How does a small protein hold on to a surface where many acidic side chains, all comfortable in water, lie among aromatic rings and methionines? Covering a charged group costs it some of its water, while covering a nonpolar one pays only if the shapes fit. This is the problem posed by our target, a SiaC family regulatory phosphoprotein domain-containing protein from Rhodospirillales.

Target sequence: MEPIKLAGTSSHPEIDFDFDANRFFIGGYSYPENVKTFYDPVIDPLNQHLRGLSGATIEFRFAFNYFHSSTAQVLYSLFDRLDNCADAGNTVSIIWLHQADDEDMQEMGADFGDDLDHASFVTQVIEED

The starting minibinder, 65 residues long: SRRPLSAEFQSLIAMFDAVERRPDPKPFRPVLWRALYKLYANTNDEASKKQVRILIRLLRAIERR

Every structure and outcome here comes from computation, and none from measurement. Each design is made from, and compared with, the best sequence so far, called the parent sequence. Substitutions are always in the binder.

## Design 1: Phe16 and Arg57

With leucine in place of Phe16 and asparagine in place of Arg57, how does predicted affinity compare with that of the parent sequence?

Prediction: It falls short.

Phe16, in the binder's first helix, only grazes target Ser69, while Arg57, in the third, forms a salt bridge with target Asp111. Asparagine is shorter and uncharged, but this variant cannot be placed reliably on the target, and neither substitution can be blamed alone.

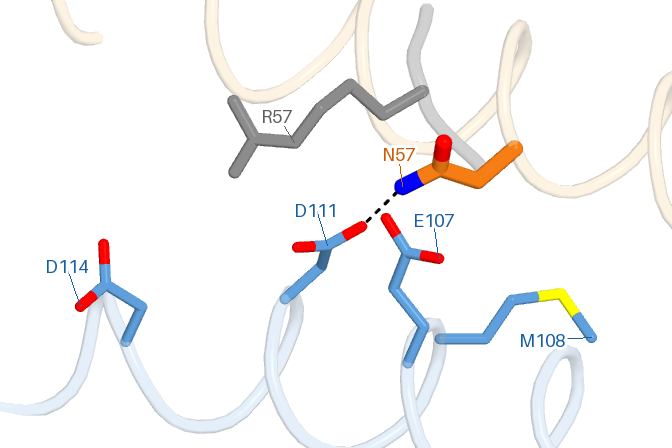
Asparagine in place of Arg57 near target Glu107 and Asp111, with the old side chain gray, the new one orange and target residues blue. These views use one predicted model apiece and draw its polar contacts as dashes; the discussion ignores those that don't recur across predictions.

## Design 2: Ser1 and Arg21

Which label suits phenylalanine in place of Ser1 with lysine in place of Arg21: beneficial, detrimental or neutral?

Prediction: Detrimental.

Ser1 hardly meets the target, whereas Arg21, in the first helix, hydrogen-bonds to the backbone of target Tyr31 and Pro32. Lysine keeps the charge but lacks arginine's broad array of donors. That may matter, although no dependable model of the complex emerges.

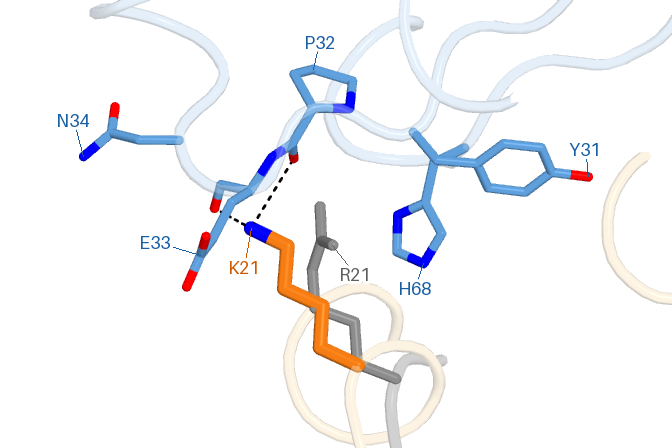
Lysine in place of Arg21, beside target Tyr31, Pro32 and His68.

## Design 3: Arg2 and Gln10

Does isoleucine in place of Arg2, with arginine in place of Gln10, weaken or strengthen the modelled grip?

Prediction: It weakens it.

From the binder's opening loop, Arg2 lies against target Tyr76 and pairs with target Asp80 and Asp115. Isoleucine cannot form those salt bridges. Gln10 only brushes target Gln73, and with the variant's position uncertain, we cannot say what the new arginine reaches.

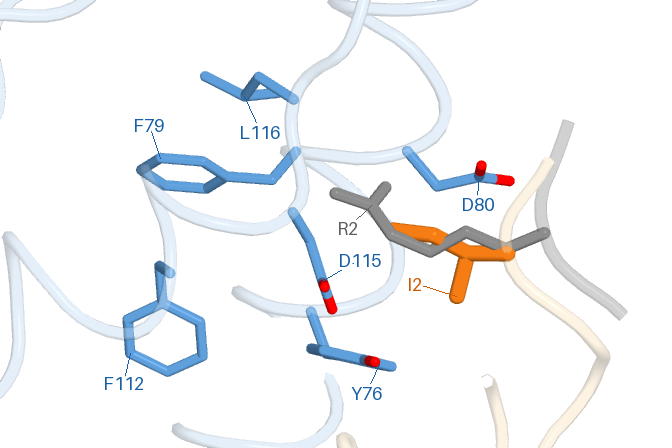
Isoleucine in place of Arg2, near target Tyr76, Asp80 and Asp115.

## Design 4: Ser1 and Arg64

True or false: asparagine in place of Ser1, with glutamate in place of Arg64, strengthens predicted binding?

Prediction: False; binding gets weaker.

Ser1 makes little contact, but Arg64, at the end of the third helix, pairs with target Asp104 and Glu107. Glutamate would face two like charges there. Repulsion is a reasonable inference, though the variant has no trustworthy structure to confirm it.

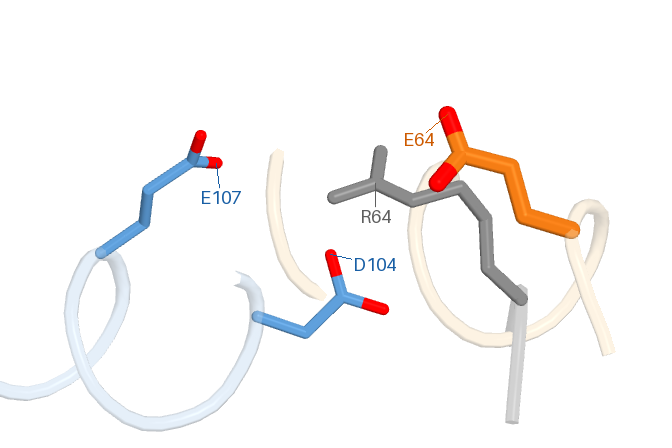
Glutamate in place of Arg64, overlaid on the parent's pose beside target Asp104 and Glu107.

## Design 5: Ala61 and Arg65

Does serine in place of Ala61, with asparagine in place of Arg65, reduce computed binding?

Prediction: Yes, it reduces it.

Ala61, in the third helix, rests on target Met108. The terminal Arg65 touches target Tyr66, bonds to the backbone of target Asn65 and pairs with target Asp102. The new contacts are unresolved, so either added polarity at 61 or lost charge and reach at 65 could be responsible.

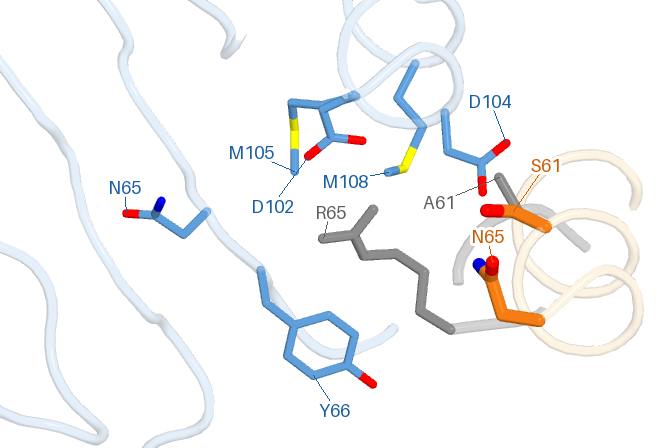
Serine in place of Ala61 and asparagine in place of Arg65, overlaid on the parent's pose near target Tyr66, Asp102 and Met108.

## Design 6: Leu5 and Glu20

How does tyrosine in place of both Leu5 and Glu20 compare with the parent sequence in expected affinity?

Prediction: It falls below the parent.

Leu5, in the opening loop, leans on target Tyr76, and Glu20, in the first helix, hydrogen-bonds to target Ser69. Two bulky rings may be hard to accommodate, but no clear bound arrangement is found.

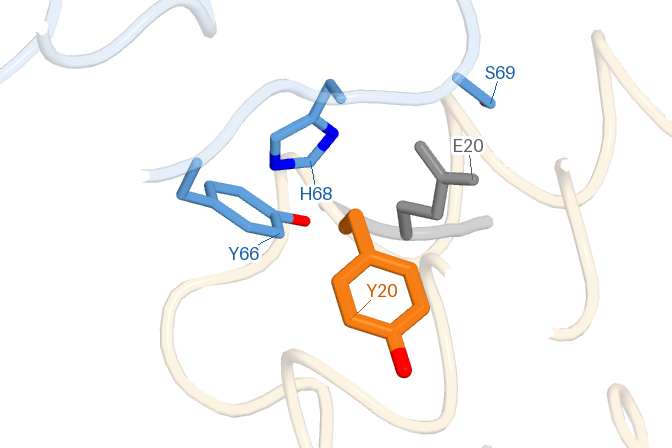
Tyrosine in place of Glu20, near target Tyr66, His68 and Ser69.

## Design 7: Glu20 and Gln51

Is isoleucine in place of Glu20, with methionine in place of Gln51, beneficial, detrimental or neutral?

Prediction: Neutral.

Ile20 still touches target His68 but gives up the hydrogen bonds to target Ser69. In the third helix, Met51 loses glutamine's hydrogen bond to target Tyr76, stays against the ring and also reaches target Ala72. The binder shifts, and new packing may offset the lost polar contacts. The starting sequence remains the parent.

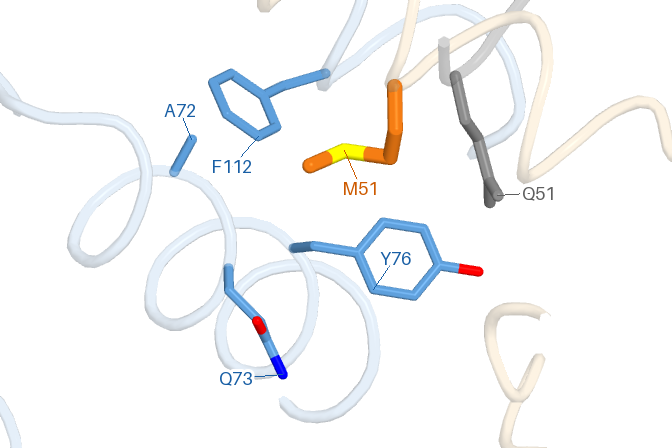
Methionine in place of Gln51 near target Ala72 and Tyr76, with the old binder overlaid on the new pose.

## Design 8: Lys50 and Ala61

Does arginine in place of Lys50, with lysine in place of Ala61, loosen or tighten the predicted grip?

Prediction: It tightens it.

Arg50, in the third helix, keeps the salt bridge to target Asp115 and adds contact with target Asp111 and Asp114. Lys61 leaves target Met108 to pair with target Asp102, bond to the backbone of target Asn65 and lie along target Tyr66, Asp104 and Met105.

The binder shifts, its Arg53 gaining a bridge to target Asp111 as its Arg2 loses one to target Asp115. Better charge matching along the helix plausibly explains the gain. Both substitutions enter the parent sequence and share the credit.

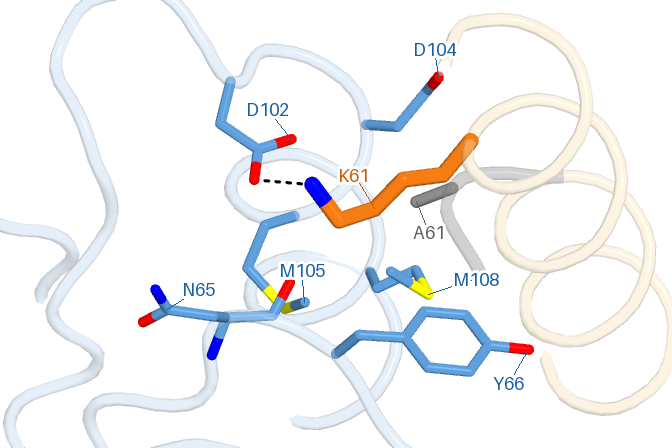
Lysine in place of Ala61 near target Asn65, Tyr66 and Asp102, with the old binder overlaid on the new pose.

## Design 9: Arg21 and Arg53

True or false: glutamate in place of Arg21, with isoleucine in place of Arg53, improves modelled binding?

Prediction: False; binding becomes far weaker.

Arg21 donates a hydrogen bond to the backbone of target Pro32 and lies against target Glu33; Arg53 pairs with target Asp111. Neither replacement can do the same job, and glutamate may repel its acidic neighbour. The variant finds no convincing position on the target.

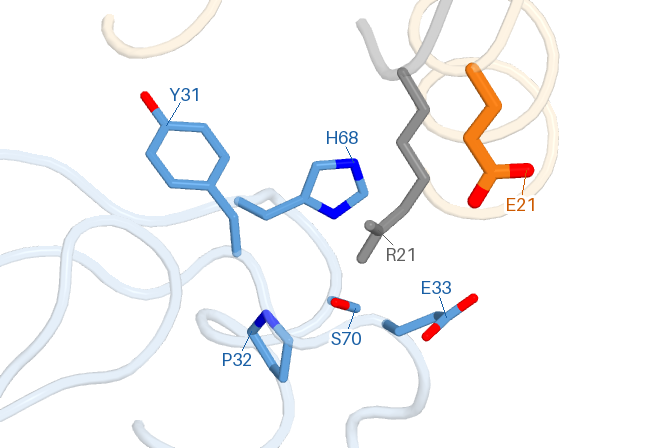
Glutamate in place of Arg21, beside target Pro32, Glu33 and His68.

## Design 10: Arg57 and Arg60

Does glutamate in place of both Arg57 and Arg60 reduce predicted binding?

Prediction: Yes, by a large margin.

These third-helix arginines pair with target Asp111 and Asp104, respectively. Reversing both charges probably turns attraction into repulsion along the target's acidic helix, although the new contacts cannot be established.

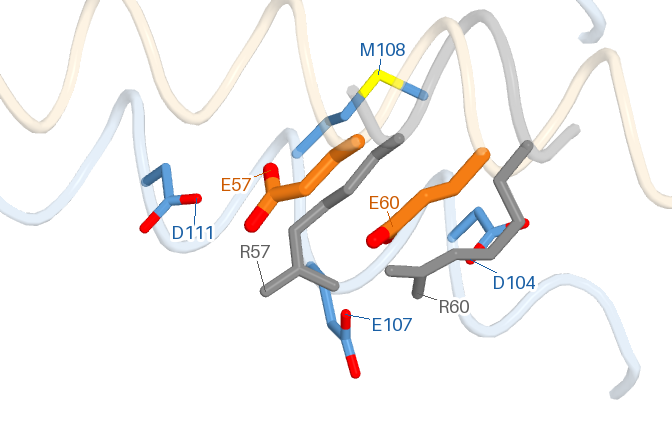
Glutamate in place of Arg57 and Arg60, near target Asp104, Glu107 and Asp111.

## Design 11: Ile54

How does glutamate in place of Ile54 compare with the parent sequence in computed affinity?

Prediction: It falls far short.

From the third helix, Ile54 nestles among target Tyr76, Met108, Asp111 and Phe112. This lone substitution accounts for the loss. No reliable complex results, but the likely cost is burying a carboxylate among nonpolar groups and next to another acid.

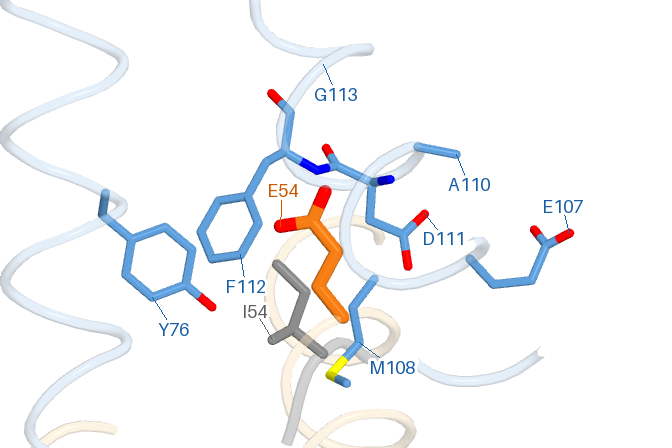
Glutamate in place of Ile54, overlaid on the parent's pose among target Tyr76, Met108, Asp111 and Phe112.

## Design 12: Arg2 and Phe16

Which label fits lysine in place of Arg2 with methionine in place of Phe16: beneficial, detrimental or neutral?

Prediction: Beneficial.

Arg2 pairs with target Asp80, whereas Lys2 has no lasting partner, and Met16 touches target Ser69 just as phenylalanine does. These contacts do not explain the gain. It may be indirect, since binder Asp17 regains a hydrogen bond to target Ser70 and binder Arg57 adds a bridge to target Glu107. Both substitutions are carried forward.

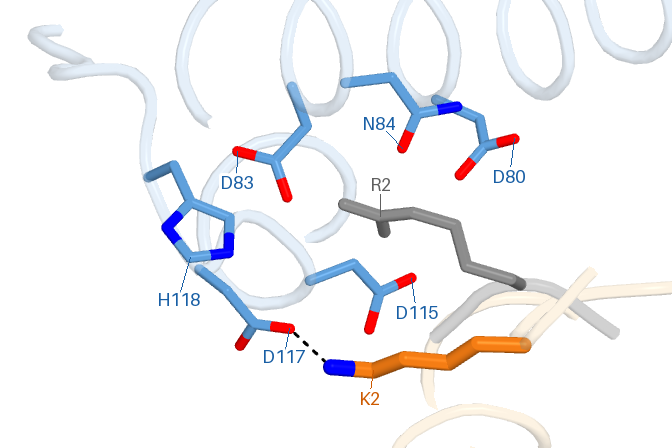
Lysine in place of Arg2, near target Asp80, Asp83, Asp115 and Asp117.

## Design 13: Gln51

Does arginine in place of Gln51 weaken or strengthen the expected hold on the target?

Prediction: It strengthens it.

Arg51 preserves glutamine's packing and backbone hydrogen bond with target Tyr76 and adds a salt bridge to target Asp115. Binder Lys2 also engages target Asp83 and Asp115, though binder Arg60 loses its bridge to target Asp104. Arginine seems to suit a position bordered by both a ring and an acid, and it joins the parent sequence.

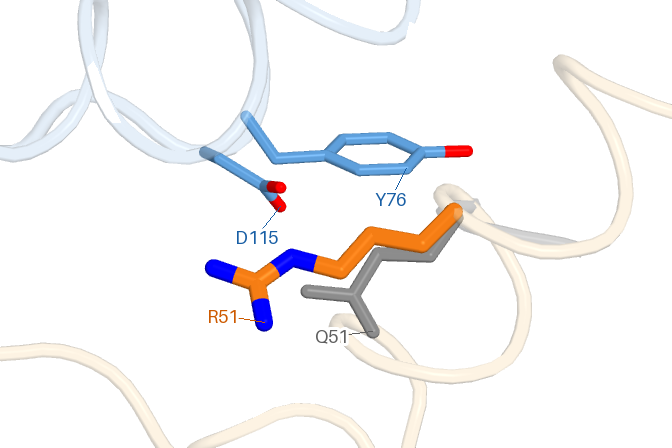
Arginine in place of Gln51, beside target Tyr76 and Asp115.

## Design 14: Leu5 and Arg65

True or false: tyrosine in place of Leu5, with glutamine in place of Arg65, strengthens computed binding?

Prediction: False; binding weakens.

Leu5 touches target Gln73 and Tyr76, but tyrosine retains only the latter. Gln65 scarcely reaches target Tyr66, against which arginine rests. Both ends of the binder lose some packing, and either could account for the decline.

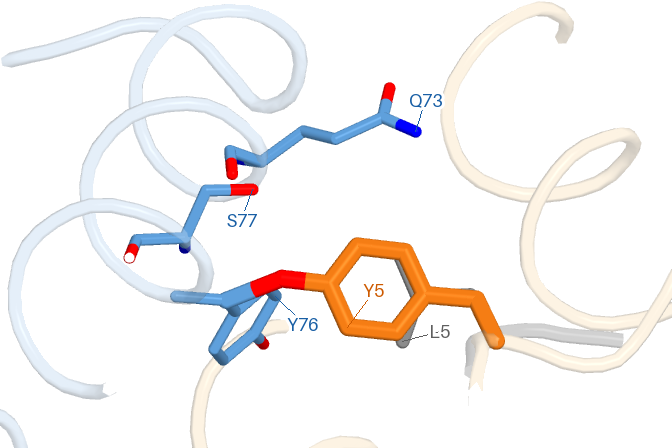
Tyrosine in place of Leu5, near target Gln73, Tyr76 and Ser77.

## Design 15: Gln10 and Arg21

Does methionine in place of Gln10, with threonine in place of Arg21, reduce modelled binding?

Prediction: Yes, greatly.

Met10 makes fuller contact with target Gln73 than glutamine does. The short Thr21, however, loses the hydrogen bond to target Pro32 and most contact with target His68, while binder Lys2 loses its bridge to target Asp83. Designs 2 and 9 also cast suspicion on removing Arg21, although it is never changed alone.

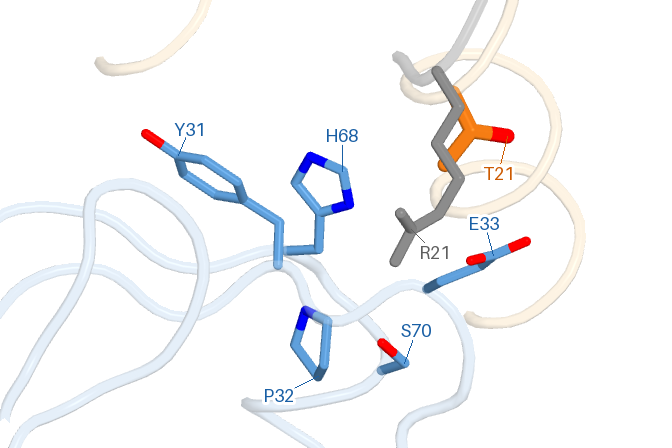
Threonine in place of Arg21, near target Pro32, Glu33 and His68.

## Design 16: Ile13 and Arg65

With leucine in place of Ile13 and glutamine in place of Arg65, where does predicted affinity stand against the parent sequence?

Prediction: It is lower.

In the first helix, Leu13 reproduces isoleucine's contacts with target Ser69 and Gln73. Gln65 lets go of target Tyr66, and packing thins elsewhere around target His68, Ser69 and Ser70. The glutamine, shared with design 14, is a suspect, but leucine's different shape may contribute.

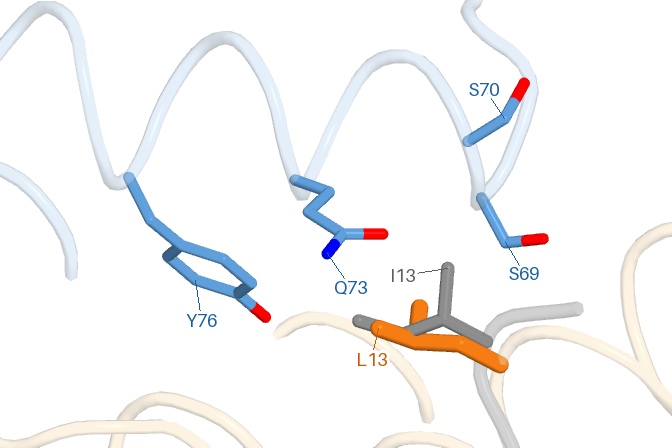
Leucine in place of Ile13, beside target Ser69, Ser70 and Gln73.

## Design 17: Arg57

Is alanine in place of Arg57 beneficial, detrimental or neutral?

Prediction: Neutral.

Alanine stays against target Met108 but forfeits salt bridges to target Glu107 and Asp111. Binder Arg53, Ile54 and Arg60 pick up contacts that may compensate, and salt bridges near water often yield little net energy. The loss in design 10 may therefore reflect the added negative charge or the change at position 60. The parent sequence keeps Arg57.

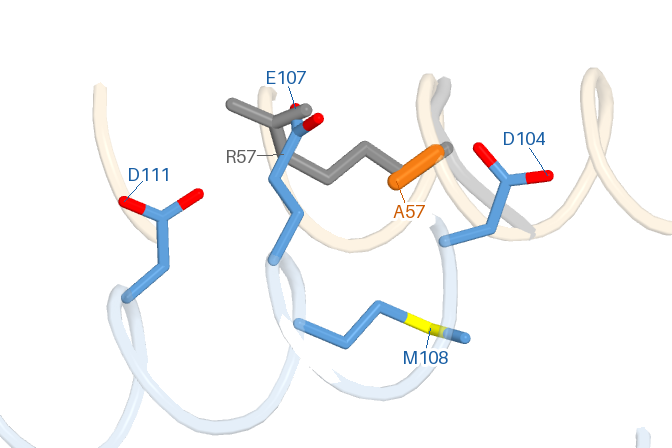
Alanine in place of Arg57, near target Glu107, Met108 and Asp111.

## Design 18: Arg3 and Leu58

Does threonine in place of Arg3, with isoleucine in place of Leu58, weaken or strengthen the computed grip?

Prediction: Neither; it is essentially unchanged.

Loop position 3 has no persistent target contact in either form. Leu58, in the third helix, touches target Phe67, His68, Ser69 and Met108, while isoleucine keeps only Phe67. New bridges from binder Arg57 and Arg60 to target Asp104 may compensate, though Arg57 loses its pairing with target Asp111. Neither substitution is kept.

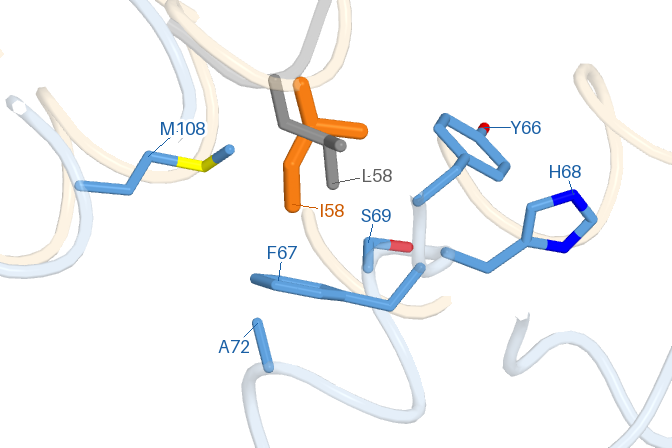
Isoleucine in place of Leu58, near target Phe67, His68, Ser69 and Met108.

## Design 19: Leu5 and Ile54

True or false: glycine in place of Leu5, with methionine in place of Ile54, strengthens predicted binding?

Prediction: False; binding is much weaker.

Gly5 loses leucine's contacts with target Gln73 and Tyr76, and binder Lys2 no longer lies against target Asp80 and Asp115. Met54 stays on target Met108 and Phe112 while exchanging target Asp111 for Tyr76. A loosened opening loop is a plausible cause, but a poorer fit at 54 cannot be excluded.

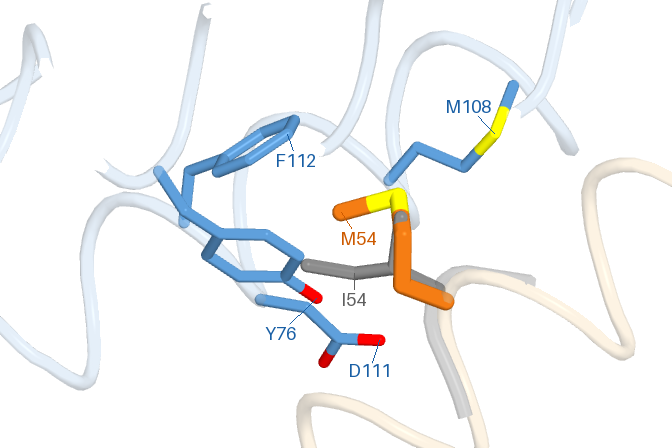
Methionine in place of Ile54, among target Tyr76, Met108, Asp111 and Phe112.

## What this target asks of a binder

The best overall is design 13, predicted to bind far better than the start, with a confidently modelled interface. It carries lysine in place of Arg2, methionine in place of Phe16, arginine in place of both Lys50 and Gln51, and lysine in place of Ala61.

Final sequence: SKRPLSAEFQSLIAMMDAVERRPDPKPFRPVLWRALYKLYANTNDEASKRRVRILIRLLRKIERR

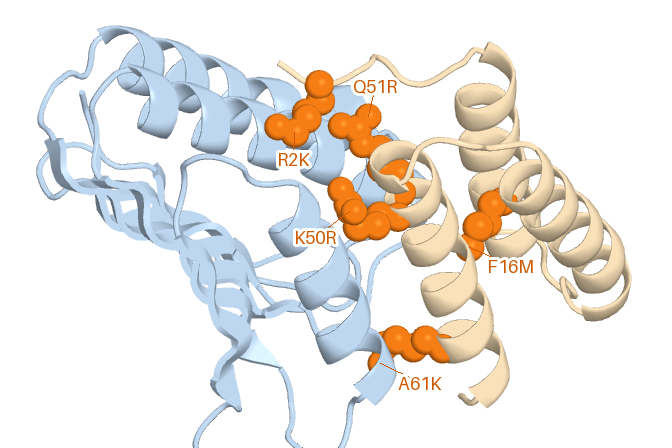
The whole final complex, with the target pale blue, the binder pale orange and side chains that differ from the start as orange spheres.

The predictions favor a third helix with a nonpolar centre flanked by long, positive side chains. Binder Ile54 and Leu58 cover target Phe67, Met108 and Phe112 between them. Around that centre, binder Arg50 and Arg51 meet target Asp115, and binder Arg53, Lys61 and Arg64 meet target Asp111, Asp102 and Asp104, respectively. Only Arg51 shows its benefit in isolation, and not every salt bridge is needed, since alanine serves about as well at 57.

Elsewhere on the binder, they favor a positive residue at 2 near target Asp83 and Asp117, leucine at 5 against target Tyr76, and arginines at 21 and 65 to reach target Pro32 and Tyr66. Binder Ile13, Met16 and Asp17 supply packing and hydrogen bonds around target Ser69 and Ser70. These preferences are less certain, resting on contacts and paired substitutions.

The predictions argue against an acid at binder position 54 and, more tentatively, against acids at 21, 57, 60 and 64, shorter side chains at 21 and 65, and glycine or tyrosine at 5. They favor keeping the target's nonpolar patch covered and placing positive charge where it can reach the surrounding acids.